A binder for this site on a DUF4031 domain-containing protein from Alphaproteobacteria faced a mixed chemical problem. Nonpolar side chains, which favor burial, lay among lysines and arginines, whose charges need water or a polar partner.

Target sequence: MTVYVDDTRLRLGNMIMSHMWSESLDELLAMADRIGVQRKWIQGHPTLSHGKHRNVAWVHFDISLSKKEKALRYGAVLTDRYGPVEYTARLDANSDDPKRRRKGKKMLAAVEQARERRAKEAA

Starting minibinder, 65 residues: QFPFLSKETQKQFKKMLEKAKKNGLDFTTEFINFLKSVDDLSDEEKIDLLKLYDEEFREEEAENQ

Predicted complex (target, then binder):
């Protein structure tokens, strides 16, 4: 299972943050340990997250840019700003609910179109 | 321009952004919450929403350089 990070740059206080997530909770927590991020800061987990972090729609950590560099050195895969949207759409596409599966598959297609548009703009 | 988004959807998106900024919430996470809360978006509406999402990143990246 792979740990992913994105290229977002979100200001939180004096820090610039990106996201880190994985399909495997165990791999995600192991990476957090390796890069020195406390497990209690996990967001979106029904039992491991605390306070406002329980009301978050997807399981992830916010990580500083320095922690992201460490994660990449330990084998995390860098994605773009659409990575989190793609991940949550894949969860929907693989769900037991046909309506969620259709919604997820359509969103994955929309993400690919957005990536193509952005790539053309950069060229 | 966002020819396939209704004014109501654009208004809901704008409210989500304002709430995220006031509450110190991560824009990416709030966008995902928004996508979960809306049903039956057309393919064209999804494309327009991703354009809005992308534009917000341009503003944040410029501010955080």
């Amino acid at each position: 299972m792979t740990v992913y990070v994105d290229d977002t740059r979100l200001r939180l206080g004096n820090m610039i943050m990106s996201h880190m997530w994985s399909e495997s909770l165990d791999e995600l927590l192991a990476m957090a340990d390796r890069i020195g991020v406390q497990r209690k800061w996990i967001q979106g987990h029904p039992t491991l997250s605390h306070g406002k972090h329980r009301n978050v729609a997807w399981v992830h950590f916010d990580i500083s840019l320095s922690k992201k560099e460490k994660a990449l050195r330990y084998g995390a895969v860098l994605t773009d700003r659409y990575g989190p949207v793609e991940y949550t759409a894949r969860l929907d596409a693989n769900s037991d609910d046909p309506k969620r599966r259709r919604k997820g598959k359509k969103m994955l297609a929309a993400v690919e179109q957005a990536r193509e548009r952005r790539a053309k703009e950069a060229a | 321009q966002f020819p396939f988004l209704s004014k109501e959807t654009q208004k809901q998106f704008k409210k989500m952004l304002e709430k995220a900024k006031k509450n110190g919430l991560d824009f990416t996470t709030e966008f995902i919450n928004f996508l979960k809360s809306v049903d039956d978006l057309s393919d064209e509406e999804k494309i327009d929403l991703l354009k809005l999402y992308d534009e917000e990143f341009r503003e944040e990246e410029a501010e955080n350089q």

All structures and outcomes were computed, and none was confirmed by experiment. Substituted residues belong to the binder, and the partners they touch belong to the target.

## Variant 1: Asp43Glu

Asp43, in the binder's third helix, formed a salt bridge with target Lys106. The Asp43Glu variant was predicted to bind more tightly than the starting design and was carried forward. Glutamate lost the bridge but lay against Lys106 and Ala109, suggesting that its extra methylene improved the fit, although contacts also changed elsewhere.

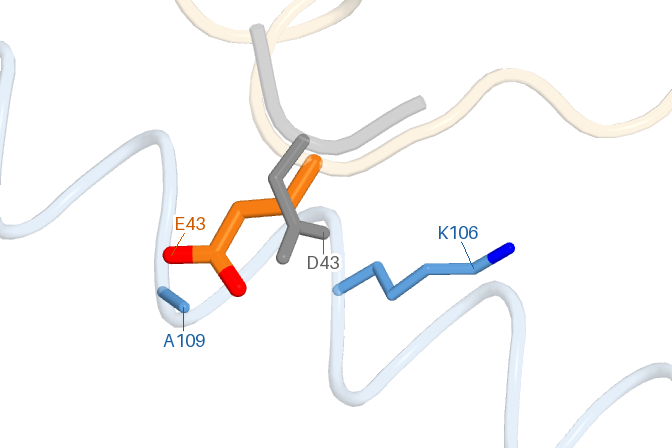
Asp43Glu beside target Lys106 and Ala109, with the old side chain gray, the new one orange and target residues blue. Only one of the repeated predictions is pictured each time, with dashes for its possible hydrogen bonds; the discussion ignores those that don't recur across predictions.

## Variant 2: Leu50Phe + Asn64Glu

Leu50 touched target Ala110, Val111 and Ala114, while Asn64 hydrogen-bonded to Arg11 and the Arg9 backbone. Leu50Phe + Asn64Glu left the predicted grip about as it was, and the pair was dropped. In a shifted pose, the ring also reached Tyr82, Val85 and Met107, and Glu64 exchanged its predecessor's contacts for a salt bridge with Arg81. Gains and losses may have cancelled.

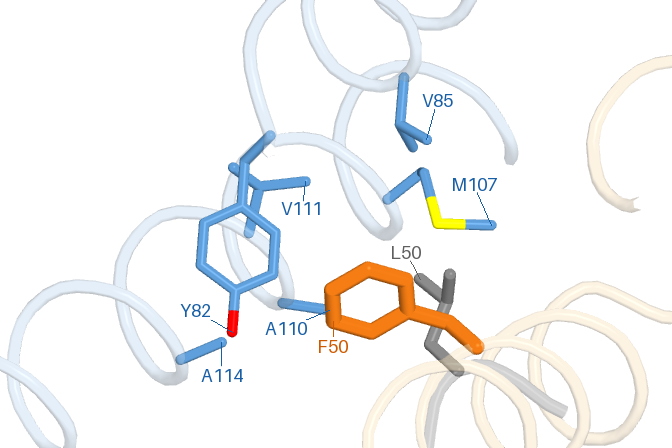
Leu50Phe among target Tyr82, Val85, Met107, Ala110, Val111 and Ala114, with the old binder overlaid on the new pose.

## Variant 3: Gln1Ser + Asp54Ala

Gln1 had no lasting partner, whereas Asp54 formed salt bridges with target Arg81 and Arg117 and hydrogen-bonded to Tyr82. With Gln1Ser + Asp54Ala, the binder was expected to bind less avidly than the best design so far. Ser1 remained free, and Ala54 still touched Arg81 and Tyr82. The missing carboxylate was the likelier cause, though neither substitution was tested alone.

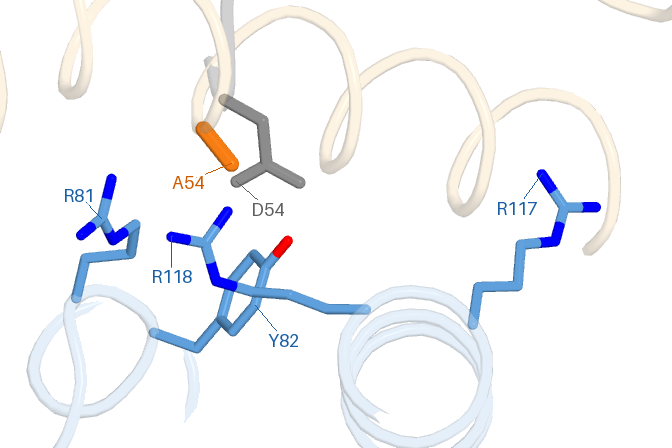
Asp54Ala with target Arg81, Tyr82, Arg117 and Arg118.

## Variant 4: Ile47Tyr

Ile47, in the third helix, rested against target Ala110 and Gln113. The modelled Ile47Tyr complex was about as tight as that of the best design so far, so isoleucine stayed. Tyrosine kept Gln113 and traded Ala110 for Ala114 and Arg117, apparently an even exchange of surface.

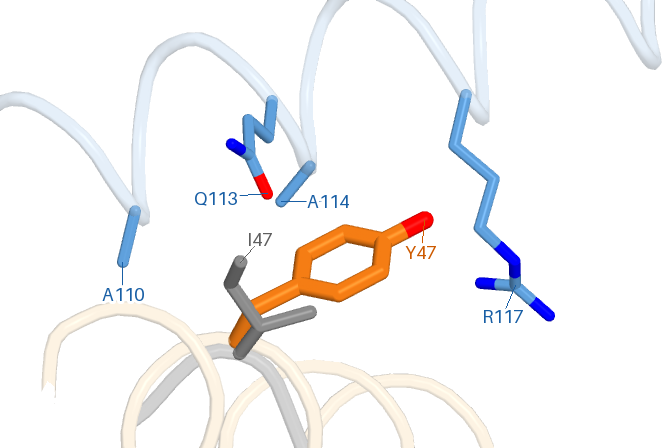
Ile47Tyr beside target Ala110, Gln113, Ala114 and Arg117.

## Variant 5: Lys51Glu

The binder was altered by Lys51Glu, at a helical position that only grazed target Arg117. Its predicted grip was greatly loosened. Glu51 gained a salt bridge with Arg117 and a hydrogen bond to Tyr82, which did not explain the result. Binder Asp40 lost its hold on target Lys103 and Lys106, so the local gain may have carried a distant cost.

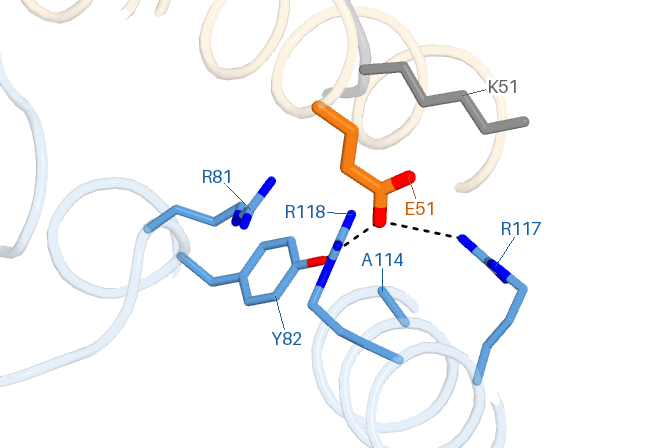
Lys51Glu near target Tyr82 and Arg117, with the old binder overlaid on the new pose.

## Variant 6: Leu25Ile + Glu43Asp

Leu25, in a loop, touched target Lys52 and Val56, and Glu43 lay against Lys106 and Ala109. With Leu25Ile + Glu43Asp, less avid binding was predicted. Ile25 made no stable contact, while Asp43 regained the Lys106 salt bridge but lost Ala109. This agreed with a preference for glutamate at position 43, although the loop substitution may have contributed.

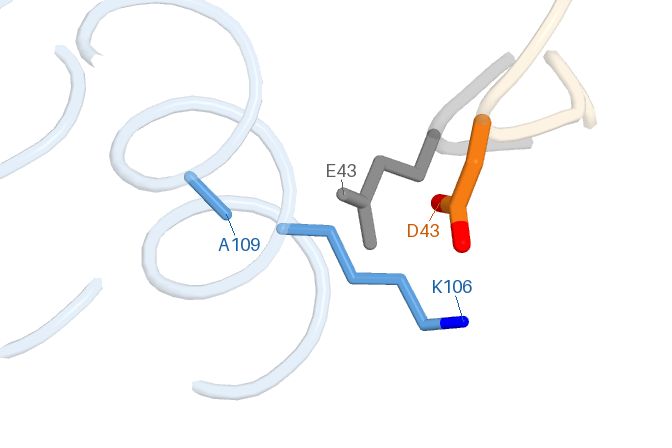
Glu43Asp beside target Lys106 and Ala109.

## Variant 7: Asp54Pro

Asp54 engaged target Arg81, Tyr82 and Arg117 from within the third helix. The Asp54Pro variant was predicted to bind far less tightly than the best design so far. Proline merely rested against Arg81. It offered no charge and, lacking an amide hydrogen, probably strained the helix as well.

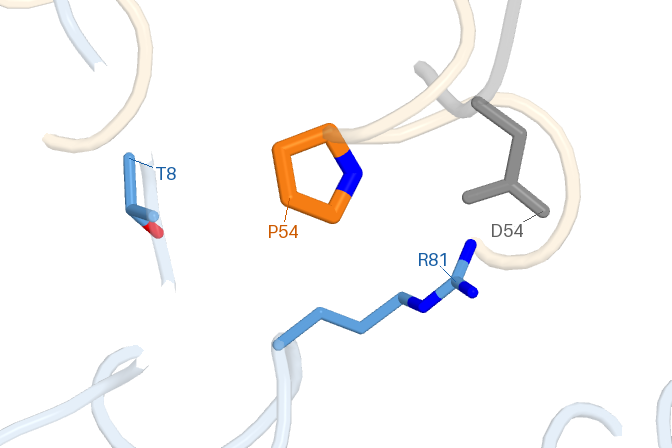
Asp54Pro near target Thr8 and Arg81, with the old binder overlaid on the new pose.

## Variant 8: Leu41Val

Leu41Val altered a loop residue whose backbone hydrogen-bonded to target Lys106. The computed grip was essentially unchanged, and leucine was retained. Valine only brushed Lys106, suggesting that the hydrogen bond was dispensable or offset elsewhere.

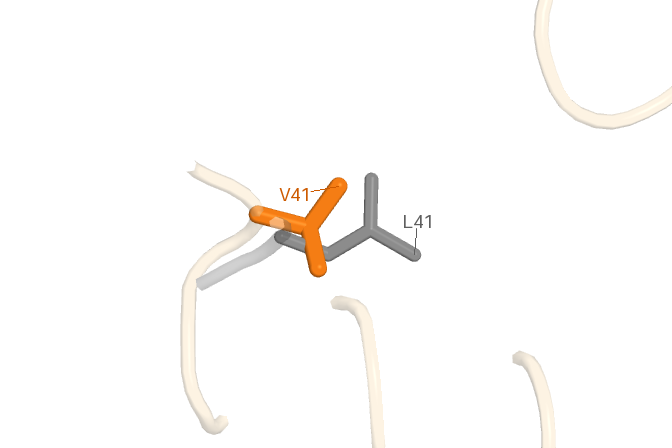
Leu41Val, with no target residue close enough to be drawn.

## Variant 9: Leu41Tyr

Leu41Tyr placed an aromatic ring at the same backbone link to target Lys106. The binder was expected to bind much as before, and leucine again stayed. Tyrosine kept the hydrogen bond and added no contact, so side-chain size seemed to matter little here.

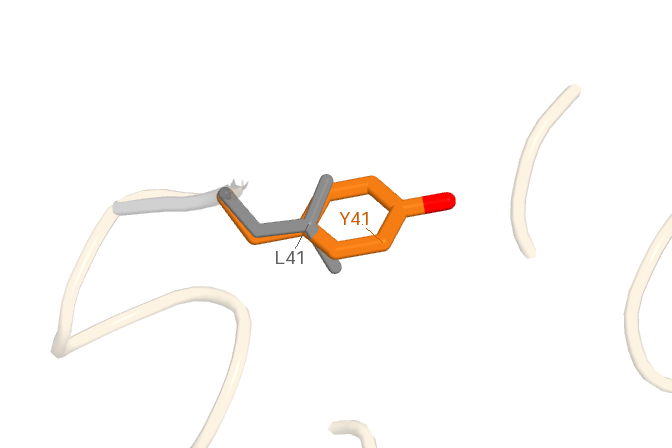
Leu41Tyr, with no target residue near enough to appear.

## Variant 10: Gln65Glu

The terminal Gln65 made glancing contact with target Arg9. The Gln65Glu variant was predicted to bind about as tightly as the best design so far and was not kept. Glutamate found no steady partner, perhaps because the chain end was too mobile to hold a salt bridge.

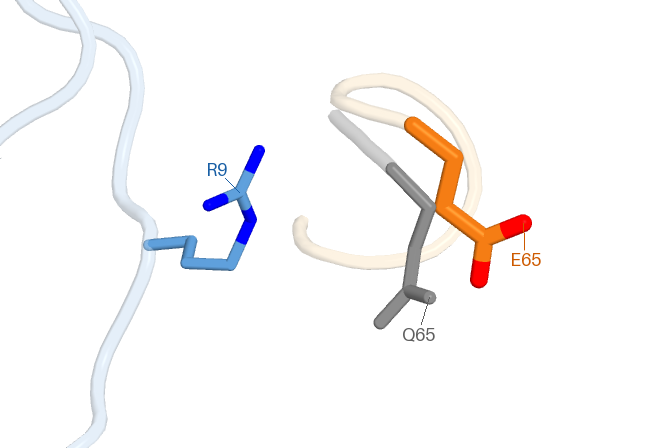
Gln65Glu near target Arg9.

## Variant 11: Thr28Tyr

The second helix was altered by Thr28Tyr, where threonine sat against target His19 and Pro84. The modelled grip was loosened. Tyrosine kept those neighbors, reached Thr8 and hydrogen-bonded to the backbone at Arg81 and Val85. However, the pose shifted and binder Phe31 left target Val85, suggesting that the ring was too bulky for the original arrangement.

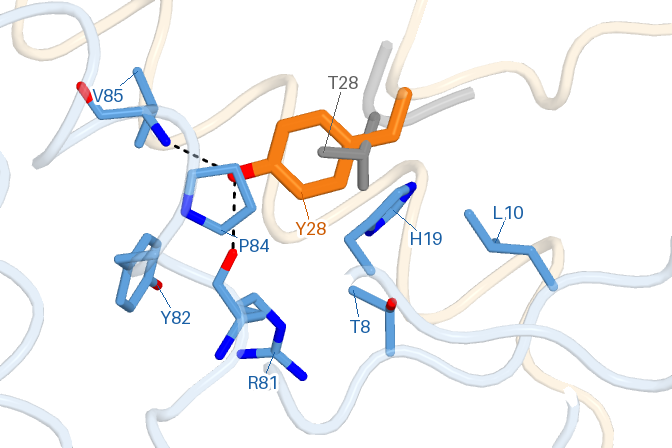
Thr28Tyr among target Thr8, His19, Arg81, Pro84 and Val85.

## Variant 12: Glu60Met

Glu60, late in the third helix, lay against target Leu10. With Glu60Met, the binder was expected to bind more avidly, and the substitution joined Asp43Glu in the best design so far. Methionine touched the same leucine. A nonpolar side chain probably suited that neighbor better, sparing the cost of drawing water away from a carboxylate.

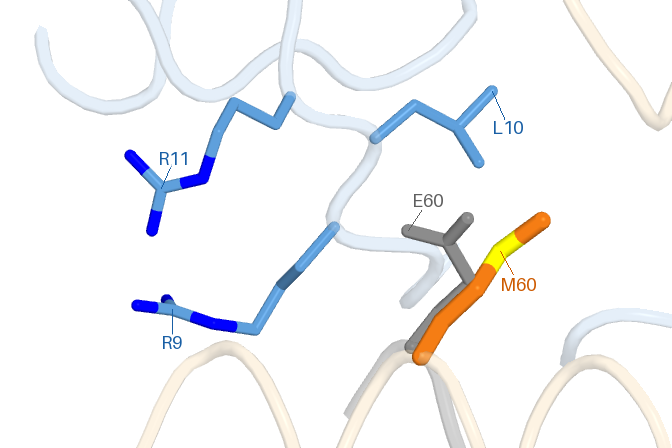
Glu60Met beside target Arg9, Leu10 and Arg11.

## Variant 13: Thr29Trp

Thr29, in the second helix, touched target Trp58 and hydrogen-bonded to it. The Thr29Trp complex was predicted to be less tight than that of the best design so far. The indole lay on Val56 and Ala57 instead, which apparently did not replace the small hydroxyl-bearing residue's fit against Trp58.

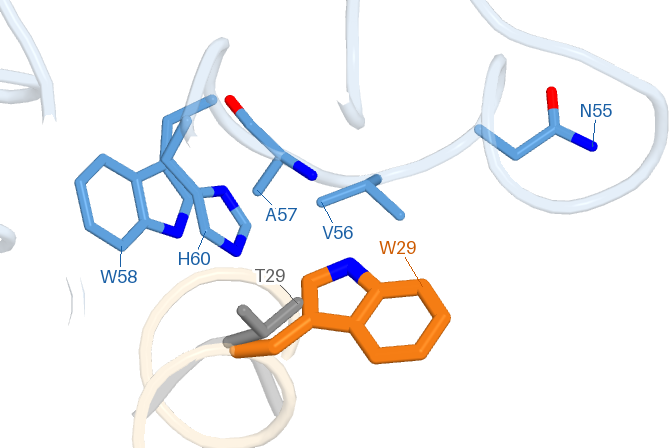
Thr29Trp near target Val56, Ala57 and Trp58.

## Variant 14: Leu50Gln + Asp54Glu

Leu50 now touched target Tyr82, Met107, Ala110, Val111 and Ala114, while Asp54 still engaged Arg81, Tyr82 and Arg117. Leu50Gln + Asp54Glu sharply loosened the predicted grip. Gln50 kept only Ala110. Glu54 retained the Tyr82 hydrogen bond but lost the salt bridges and approached the like-charged Glu121. A polar amide on a nonpolar patch and a misplaced charge were both plausible causes, and could not be separated.

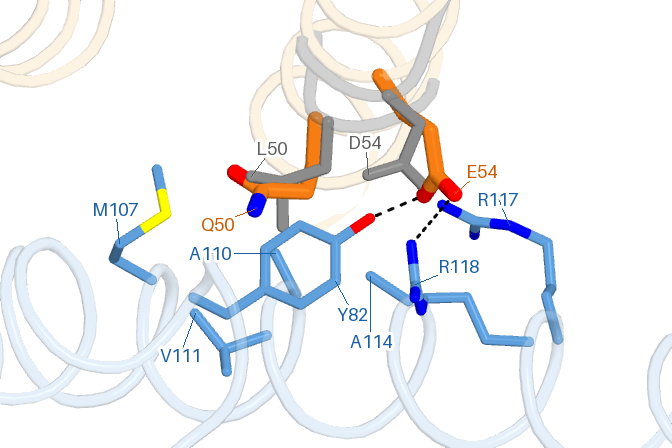
Leu50Gln + Asp54Glu with target Tyr82, Met107, Ala110, Val111, Ala114 and Arg117.

## Variant 15: Leu35Asp + Lys46Phe

Leu35 touched target Met107 and hydrogen-bonded through its backbone to Lys103, while Lys46 lay along Lys106 and Met107. With Leu35Asp + Lys46Phe, far less avid binding was predicted. The binder could not be placed reliably, leaving the new contacts unknown. A charge beside Met107 may have been costly, or the rigid ring may have fitted poorly.

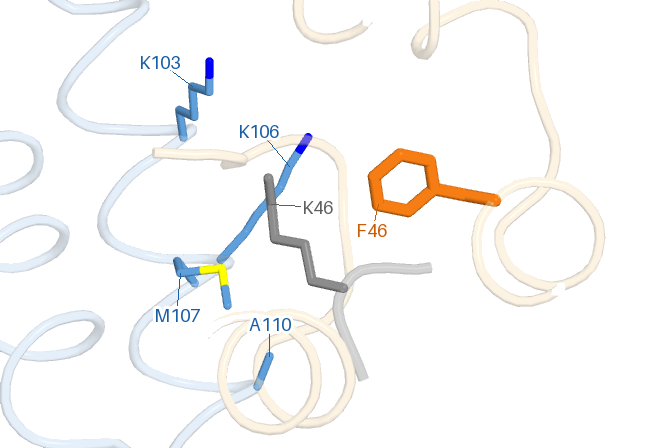
Lys46Phe near target Lys103, Lys106, Met107 and Ala110, with the variant overlaid on the earlier design's pose.

## Variant 16: Thr28Val + Ile32Leu

Thr28 touched target His19 and Pro84, and Ile32, a turn away, met Ala57, Trp58, Pro84 and Thr88. The Thr28Val + Ile32Leu variant was predicted to bind more tightly than the best design so far and was kept. Valine replaced a hydroxyl with a methyl and added contact with Leu10, while leucine traded Ala57 for Val85. Nonpolar fit probably improved with little change in size, though neither substitution could be credited alone.

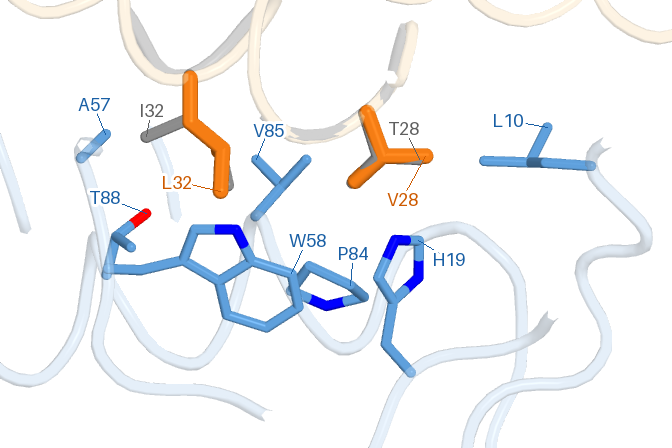
Thr28Val + Ile32Leu among target Leu10, His19, Ala57, Trp58, Pro84, Val85 and Thr88.

## The resulting design

The best design overall carried Thr28Val + Ile32Leu + Asp43Glu + Glu60Met. Its interface was modelled with confidence, and its predicted binding was far better than that of the start.

Final sequence: QFPFLSKETQKQFKKMLEKAKKNGLDFVTEFLNFLKSVDDLSEEEKIDLLKLYDEEFREMEAENQ

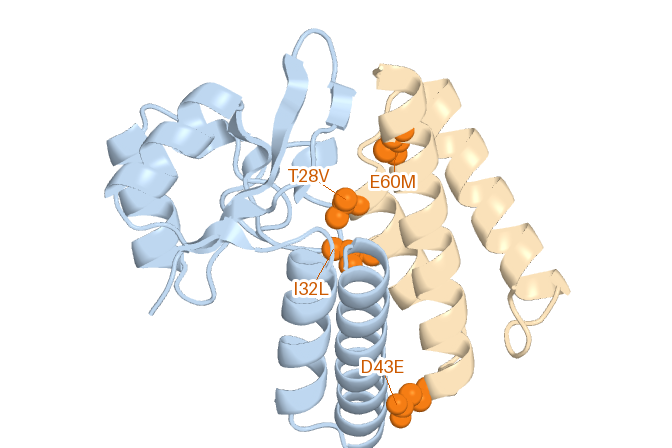
The final complex, with the target pale blue, the binder pale orange and side chains that differ from the start as orange spheres.

The predictions favored a nonpolar face spread across the binder's second and third helices. Moderately sized aliphatic residues at positions 28 and 32 covered the region around target Pro84, Leu35 met Met107, and Met60 covered Leu10. Position 50 suited a hydrophobic side chain facing target Ala110, Val111 and Ala114. Binder Phe31, Tyr53 and Phe57 added aromatic contacts but were never varied.

Among polar residues, the predictions favored threonine at 29 for target Trp58, glutamate at 43 beside Ala109, and aspartate at 54 for Arg81, Tyr82 and Arg117. Binder positions 41, 47 and 65 tolerated the substitutions tried. The predictions argued against large rings at 28 or 29, glutamate at 51 and proline at 54 and, on the weaker evidence of paired substitutions, against polar replacements for Leu35 or Leu50.